Researcher: The target is Na(+)-translocating NADH-quinone reductase subunit F, from Flavobacteriales.

Target sequence: MSDLTTLEDNLLPVPLAEEELHRLAMNIIGKDLEKDNYEFLSINSSLEKNPQFVCTKNKQLYFIIVKAILYPENPKTFEIKNLNKILDHCTKFDAKLLCAKVGLANSDDYELPLFKNSSYIVNYDGIEKIN

Starting nanobody, numbered sequentially along the chain: DVQLVESGGGLVQPGGSLRLSCVASGFTFSDYDVGWVRQAPGKGLEWVSYIFTLGQTIYADSVEGRFAISRDNAKNTLYLQMNRLKPEDTAVYYCAKEYLTISDDGDDDLDIAGQGTQVTVSS

Folding the sequences together gives this model.
Amino acid sequence: MSDLTTLEDNLLPVPLAEEELHRLAMNIIGKDLEKDNYEFLSINSSLEKNPQFVCTKNKQLYFIIVKAILYPENPKTFEIKNLNKILDHCTKFDAKLLCAKVGLANSDDYELPLFKNSSYIVNYDGIEKIN
Amino acid sequence: DVQLVESGGGLVQPGGSLRLSCVASGFTFSDYDVGWVRQAPGKGLEWVSYIFTLGQTIYADSVEGRFAISRDNAKNTLYLQMNRLKPEDTAVYYCAKEYLTISDDGDDDLDIAGQGTQVTVSS
């Protein structure tokens, strides 16, 4: 069979699915956590579960929520669903809750979807302490 | 389908030791972080210790240095060695799967499926 990847009309770019955006955001935050000397205890990439990371640093337990926020949605105004329940959960473990709202956009044209293997822009103000 | 069967509890004097066991079935044990929680009379659930799939462990402040969690993935069994027991350790002890994470939509996902095992520390 001829390689259909050489037929330009049949090689439309594929937008990243929600799960792929989530994992991209998690990879970005994971690298920042490593730079800040967090030790990873658990990583959960499921879209519907929190936290995405459980870490320890200086004998303190941290739960870290990561949300990928695709342009035009604004990461600064994004509201985390059920935050109070997550906070109550963290309190059971004497854990600190951190949140990373990771804005993502196609760097070639903000009006386009973010595609697999495309360049992207990160709009992210750092990891926020919630409690 | 998921079954967690706790054992090893009993009556012990202060300063004594007990070893709890939890035999798991109905899921791939080695794929999950697992741990112990306890419930003292008239109180809510309190986490005790967790062991992660890669072997790291965490302990509540009240038990650190006295309790040791371990797992045997070949036997689908979680253990808790409890030393220097205090009256404050009196509780029903449960093993738990995935207690550290909760669903984004707010559903309760507490995975305590067993009856627990009673630990009583009294003179």
């Amino acid at each position: 069979m001829s390689d259909l990847t050489t037929l330009e009309d049949n090689l439309l770019p594929v937008p990243l699915a929600e799960e792929e955006l989530h994992r991209l955001a998690m990879n970005i935050i994971g690298k920042d956590l490593e730079k800040d000397n967090y030790e990873f205890l658990s990583i959960n990439s499921s879209l519907e579960k929190n936290p995405q990371f459980v870490c320890t640093k200086n004998k303190q337990l941290y739960f870290i929520i990561v949300k990928a926020i695709l342009y035009p949605e604004n990461p600064k105004t994004f509201e985390i669903k059920n935050l109070n329940k997550i906070l109550d959960h963290c309190t059971k473990f004497d854990a600190k809750l951190l949140c990373a709202k990771v804005g993502l956009a196609n760097s070639d044209d903000y009006e386009l979807p973010l595609f697999k293997n495309s360049s992207y822009i990160v709009n992210y103000d750092g990891i926020e302490k919630i409690n | 389908d998921v079954q967690l069967v706790e054992s090893g509890g009993g009556l012990v004097q202060p300063g004594g030791s007990l070893r709890l066991s939890c035999v798991a079935s109905g899921f791939t044990f080695s794929d999950y972080d697992v741990g112990w929680v306890r419930q003292a009379p008239g109180k809510g659930l309190e986490w005790v210790s967790y062991i992660f799939t890669l072997g790291q462990t965490i302990y509540a402040d009240s038990v650190e240095g006295r309790f040791a969690i371990s797992r045997d993935n070949a036997k689908n069994t979680l253990y808790l060695q409890m030393n220097r027991l205090k009256p404050e350790d009196t509780a029903v002890y449960y093993c738990a799967k995935e207690y550290l994470t909760i669903s984004d939509d707010g559903d309760d996902d507490l995975d305590i499926a067993g009856q627990g095992t009673q630990v009583t520390v009294s003179s």

Modeller: All structures and binding outcomes here are computed, and only experiments could confirm them.

Researcher: What does T to A at position 57, in the binder's CDR2 region, do?

Modeller: Predicted affinity is about the same. Neither threonine nor alanine stays in contact with the target, which suggests that the hydroxyl and methyl groups removed contribute little to the interface. The starting design remains the template, the best design so far, on which each mutation is made.

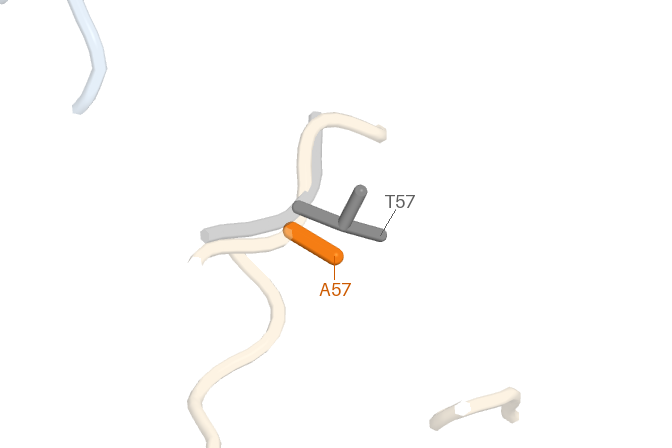
T to A at binder position 57, with the old side chain gray and the new one orange; target residues, blue in close-ups, are too distant to appear here. In every panel, a dashed line is a polar contact in that particular model; a bond that most other predictions lack is treated as absent in the text.

Researcher: What about S to R at position 103, in CDR3?

Modeller: There is no real change in predicted affinity. Serine only grazes the target's loop residues E48 and K49, and arginine does likewise, forming no salt bridge with E48 despite its length and positive charge. Binder D105 also loses a backbone hydrogen bond to target N82, at no evident cost. The template keeps serine.

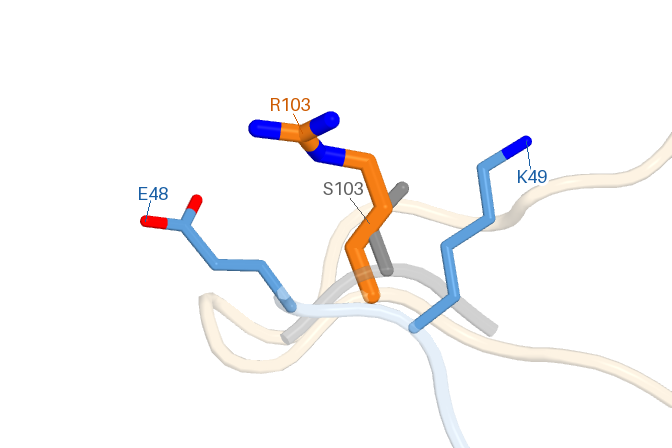
S to R at binder position 103, with target E48 and K49.

Researcher: How does L to I at position 110, toward the end of CDR3, fare?

Modeller: It gives a far better predicted binder and becomes the template. Neither residue has a lasting contact with the target. Elsewhere, binder L100 now rests against target F63, while binder T101 loses its packing against target N50. Isoleucine branches closer to the backbone than leucine, so it may alter how the loop sits, but the contacts alone do not explain so large a gain.

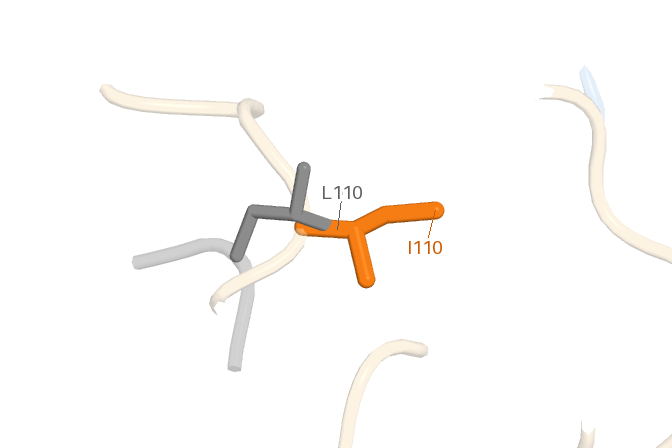
L to I at binder position 110, with no target residue near enough to show.

Researcher: With I110 in place, what comes of G to L at position 106?

Modeller: Predicted affinity is essentially level with the template's. Glycine brushes target N82 and K85, whereas the leucine variant has a backbone hydrogen bond from this position to K85. That helical lysine also gains packing from binder I102 and a backbone hydrogen bond with binder S103. The added contacts bring no net benefit, perhaps because losing glycine's flexibility offsets them. G106 stays.

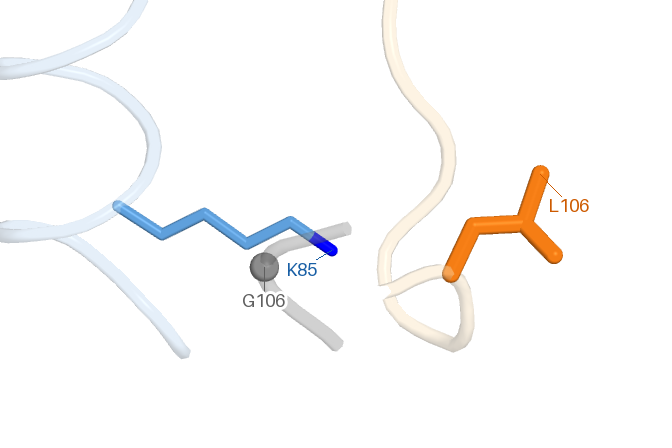
G to L at binder position 106, with target K85 and the old binder laid onto the new pose.

Researcher: And F to W at position 52, in CDR2?

Modeller: That makes a far poorer predicted binder. Phenylalanine lies against L41, S42 and V54, a largely nonpolar patch on the target's strands. With tryptophan, the binder cannot be placed reliably, so there are no new contacts to interpret. The larger double ring may not fit the available space. The template retains F52.

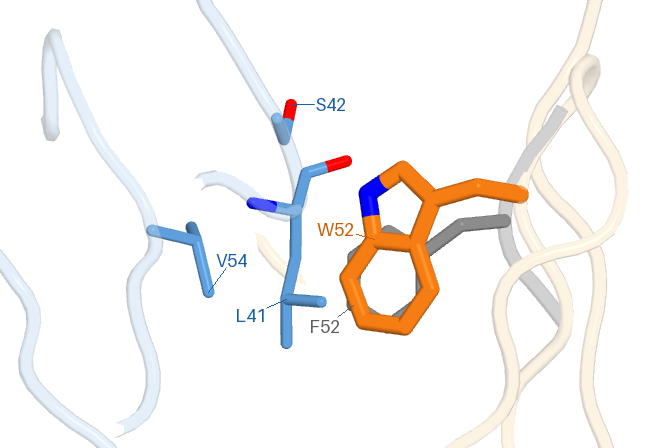
F to W at binder position 52, with target L41, S42 and V54.

Researcher: The next step is D to I at position 104. What happens?

Modeller: Predicted affinity is lower. Aspartate forms a salt bridge with target K67 and a hydrogen bond with target N50, and isoleucine loses both. It preserves the backbone hydrogen bonds with target E48 and N82, along with the packing against E48. The backbone therefore seems to stay seated, and the loss probably comes from removing a carboxylate that suits its polar, positively charged surroundings. D104 is kept.

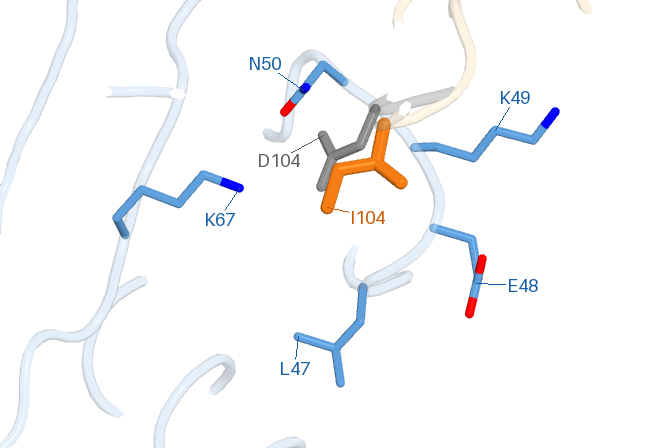
D to I at binder position 104, with target L47, E48, K49, N50 and K67.

Researcher: What does T to L at position 101 do?

Modeller: Predicted affinity is much higher, and this mutation joins I110 in the template. Threonine sits against target K49, while leucine reaches both K49 and the strand residue N44. Next door, binder I102 gains packing against target N50. Although these target residues are polar, lysine has a long hydrocarbon stem, and an asparagine offers surface to lean on too. The longer leucine plausibly fills the space between them better.

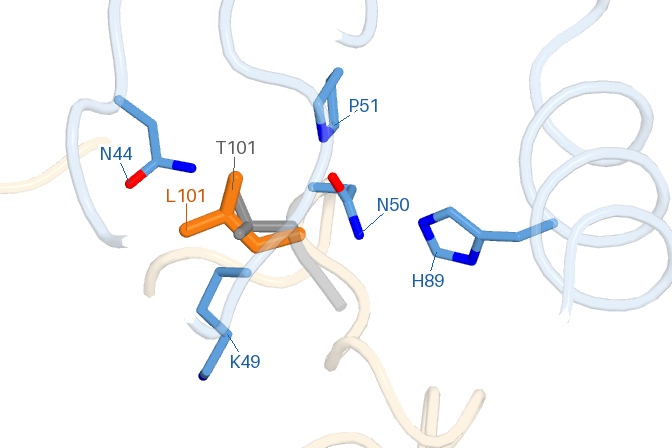
T to L at binder position 101, with target N44, K49, N50, P51 and H89.

Researcher: On that template, how does F to Y at position 52 turn out?

Modeller: The result is a much poorer predicted binder. Phenylalanine's fit against target L41, S42 and V54 gives way to a complex too uncertain to describe. Tyrosine adds only a hydroxyl, but like tryptophan it brings both bulk and a polar group. Either could be unwelcome on this patch, though without a dependable structure that remains an inference. F52 stays.

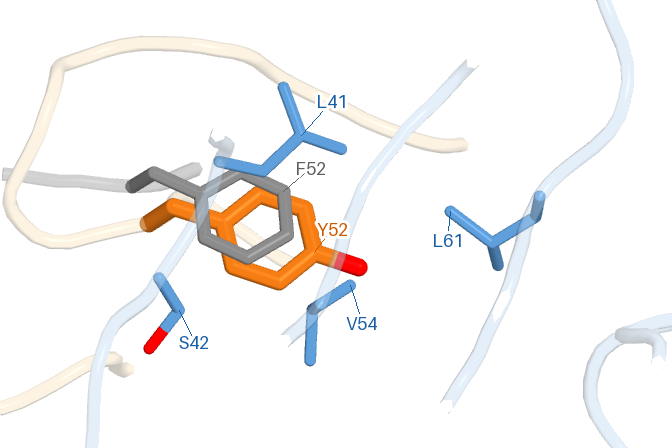
F to Y at binder position 52, with target L41, S42, V54 and L61.

Researcher: What is the effect of D to K at position 105?

Modeller: Predicted affinity is far lower, so the template keeps aspartate. D105 has a backbone hydrogen bond to target N82, whereas lysine makes no persistent contact. Further along the loop, binder D108 loses its packing against target H89 and its salt bridge with target K92. The N82 bond also disappears with R103, at no clear cost, so it is unlikely to be the whole explanation. Reversing the charge near target K81 may unsettle this stretch of CDR3 more widely.

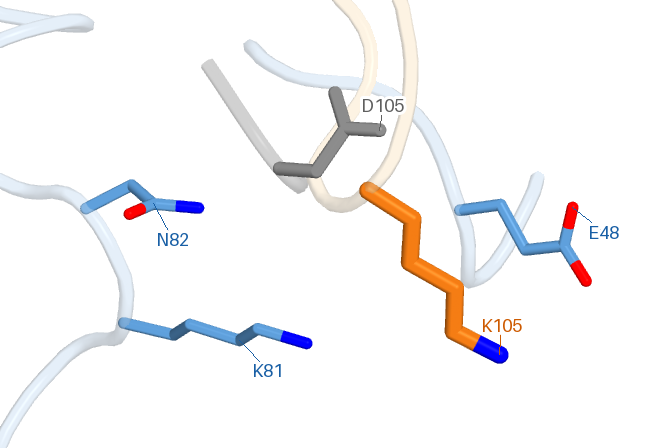
D to K at binder position 105, with target E48, K81 and N82.

Researcher: How about Y to F at position 99?

Modeller: It is an equally good predicted binder, or nearly so. Both rings lean on F93 in a target helix, suggesting that the aromatic ring supplies the contact and the hydroxyl is dispensable. The template continues with Y99.

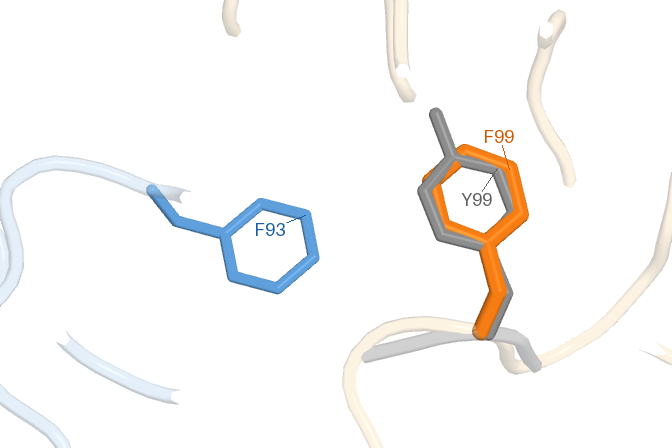
Y to F at binder position 99, with target F93.

Researcher: What does T to A at position 57 do now that the template carries L101 and I110?

Modeller: Once again, predicted affinity hardly moves. Neither side chain engages the target in a sustained way, so the CDR3 mutations do not appear to have given this position a role. Threonine stays.

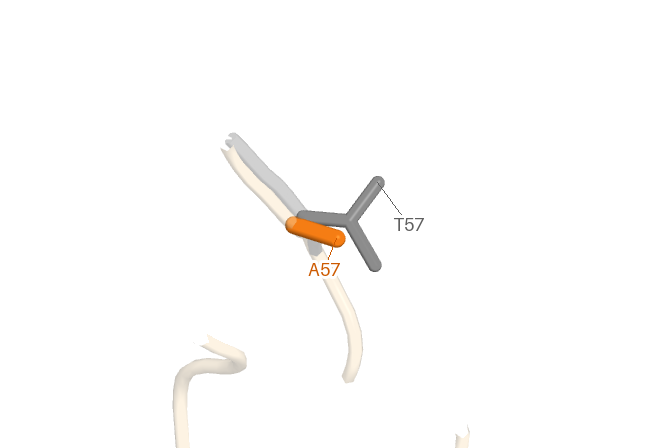
T to A at binder position 57, with no target residue within drawing distance.

Researcher: What follows from L to G at position 101?

Modeller: This variant is a far poorer predicted binder. Leucine's packing against target N44 and K49 disappears, and glycine only skims target N50, P51 and H89. Binder D108 trades its packing against H89 for a hydrogen bond, and binder D109 gains a salt bridge with K49, but these do not compensate. Removing the side chain probably leaves a gap and may loosen the loop. L101 is retained.

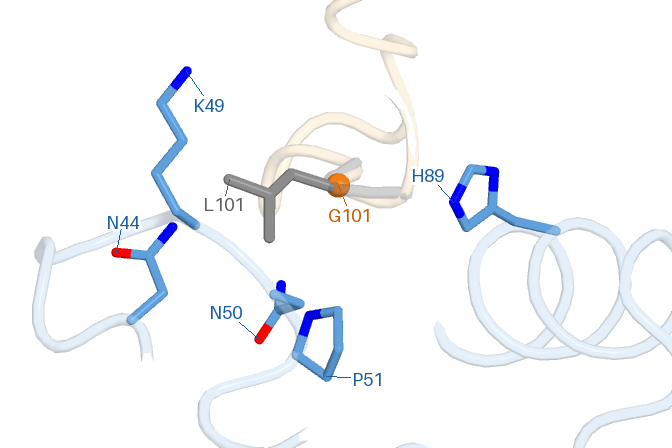
L to G at binder position 101, with target N44, K49, N50, P51 and H89.

Researcher: And L to S at position 101?

Modeller: Predicted affinity is much lower than the template's. Serine makes a hydrogen bond to target N44 in place of leucine's packing against N44 and K49. Packing is also lost between binder I102 and target N50, and between binder D108 and target H89. With glycine, serine and threonine all well behind leucine, this site seems to reward nonpolar bulk more than a small hydrogen-bonding group. The template is unchanged.

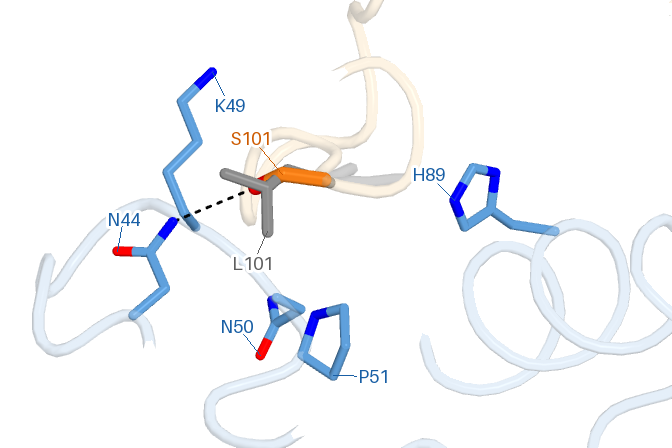
L to S at binder position 101, with target N44, K49, N50, P51 and H89.

Researcher: The next step is L to M at position 100. How does it compare?

Modeller: It is a poorer predicted binder. Methionine keeps leucine's contacts, lying against target F63 and F93 with a backbone hydrogen bond to target H89, so they do not explain the drop. One possibility is that branched leucine fits the rings more snugly than the flexible, unbranched methionine. Leucine stays.

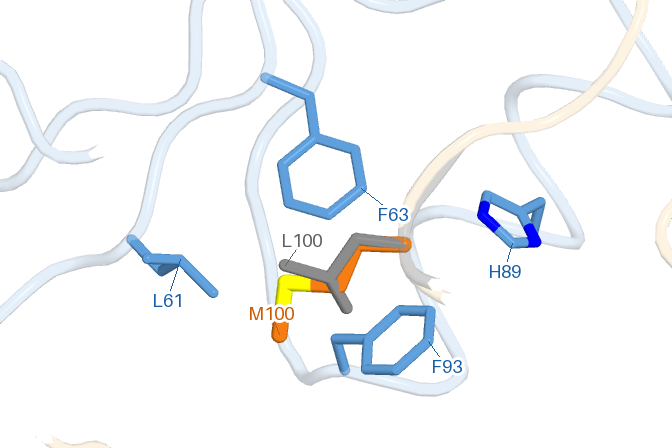
L to M at binder position 100, with target L61, F63, H89 and F93.

Researcher: What about L to H at position 100?

Modeller: Predicted affinity is far lower. Histidine holds on to target F93 and the backbone hydrogen bond with target H89, but loses the contact with target F63. Binder Y99 gains a backbone hydrogen bond to H89, while binder D108 stops packing against it. A flat, polar imidazole is probably a poor substitute for leucine beside these phenylalanines. The template keeps L100.

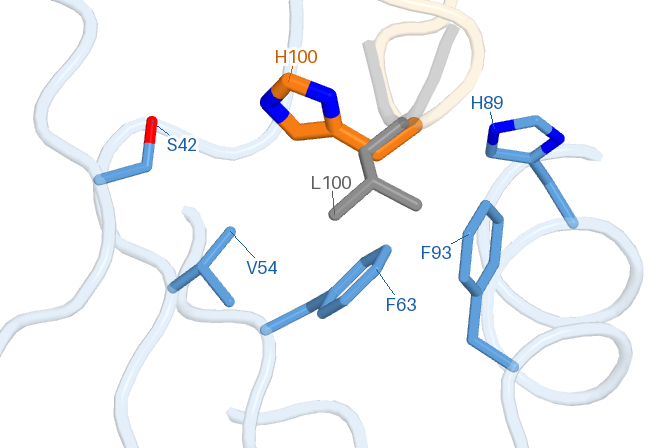
L to H at binder position 100, with target S42, V54, F63, H89 and F93.

Researcher: How does D to L at position 104 fare?

Modeller: It yields a much poorer predicted binder and is not carried forward. Leucine retains the backbone hydrogen bonds with target E48 and N82 and lies against K49 as well as E48, but it gives up the salt bridge to target K67 and the hydrogen bond to target N50. Binder I102 also loses contact with target I86. Binder D61 is no longer close to the like-charged target D94, yet any relief is insufficient. As with isoleucine, nonpolar packing appears unable to replace the carboxylate.

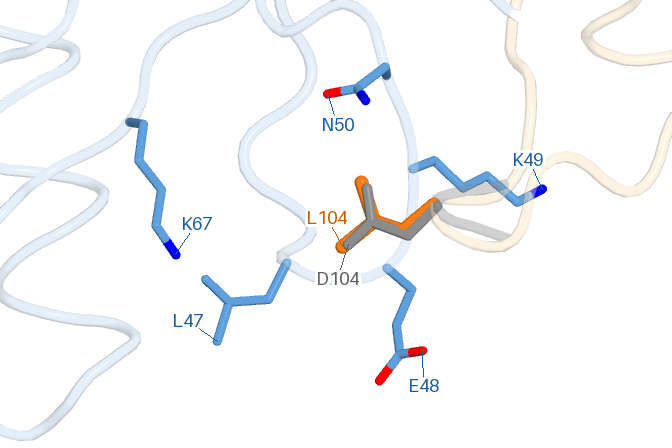
D to L at binder position 104, with target L47, E48, K49, N50 and K67.

Researcher: Which design is best overall?

Modeller: The one combining L to I at position 110 with T to L at position 101. It is a far better predicted binder than the starting nanobody, and its interface is modelled with confidence.

Final sequence: DVQLVESGGGLVQPGGSLRLSCVASGFTFSDYDVGWVRQAPGKGLEWVSYIFTLGQTIYADSVEGRFAISRDNAKNTLYLQMNRLKPEDTAVYYCAKEYLLISDDGDDDIDIAGQGTQVTVSS

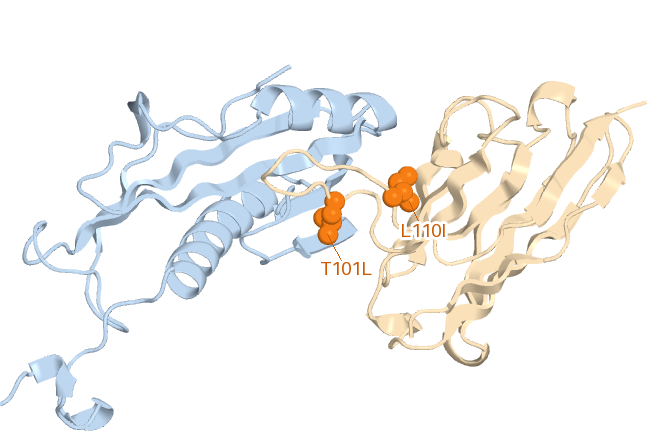
The whole final complex, with the target pale blue, the binder pale orange and the changed side chains, L101 and I110, as orange spheres.

Researcher: What does this target want from a binder?

Modeller: The predictions favor closely fitted nonpolar side chains alongside an acidic stretch of CDR3. On the binder, that means phenylalanine at 52 against target L41, S42 and V54, leucine at 100 against target F63 and F93, and leucine at 101 against target N44 and K49. Aspartate is favored at 104, where it meets target K67 and N50, and is preferred to lysine at 105. Isoleucine is favored over leucine at 110, apparently through an indirect effect.

Binder D33, W47, Q56, I58, I102 and D108 also contact the target, though no mutation tests them directly. Either tyrosine or phenylalanine serves at 99, and the substitutions at 57, 103 and 106 make little difference. For predicted affinity, the things to avoid are a larger or more polar ring at 52, methionine or histidine at 100, a small residue at 101, a hydrophobic replacement at 104 and a positive charge at 105.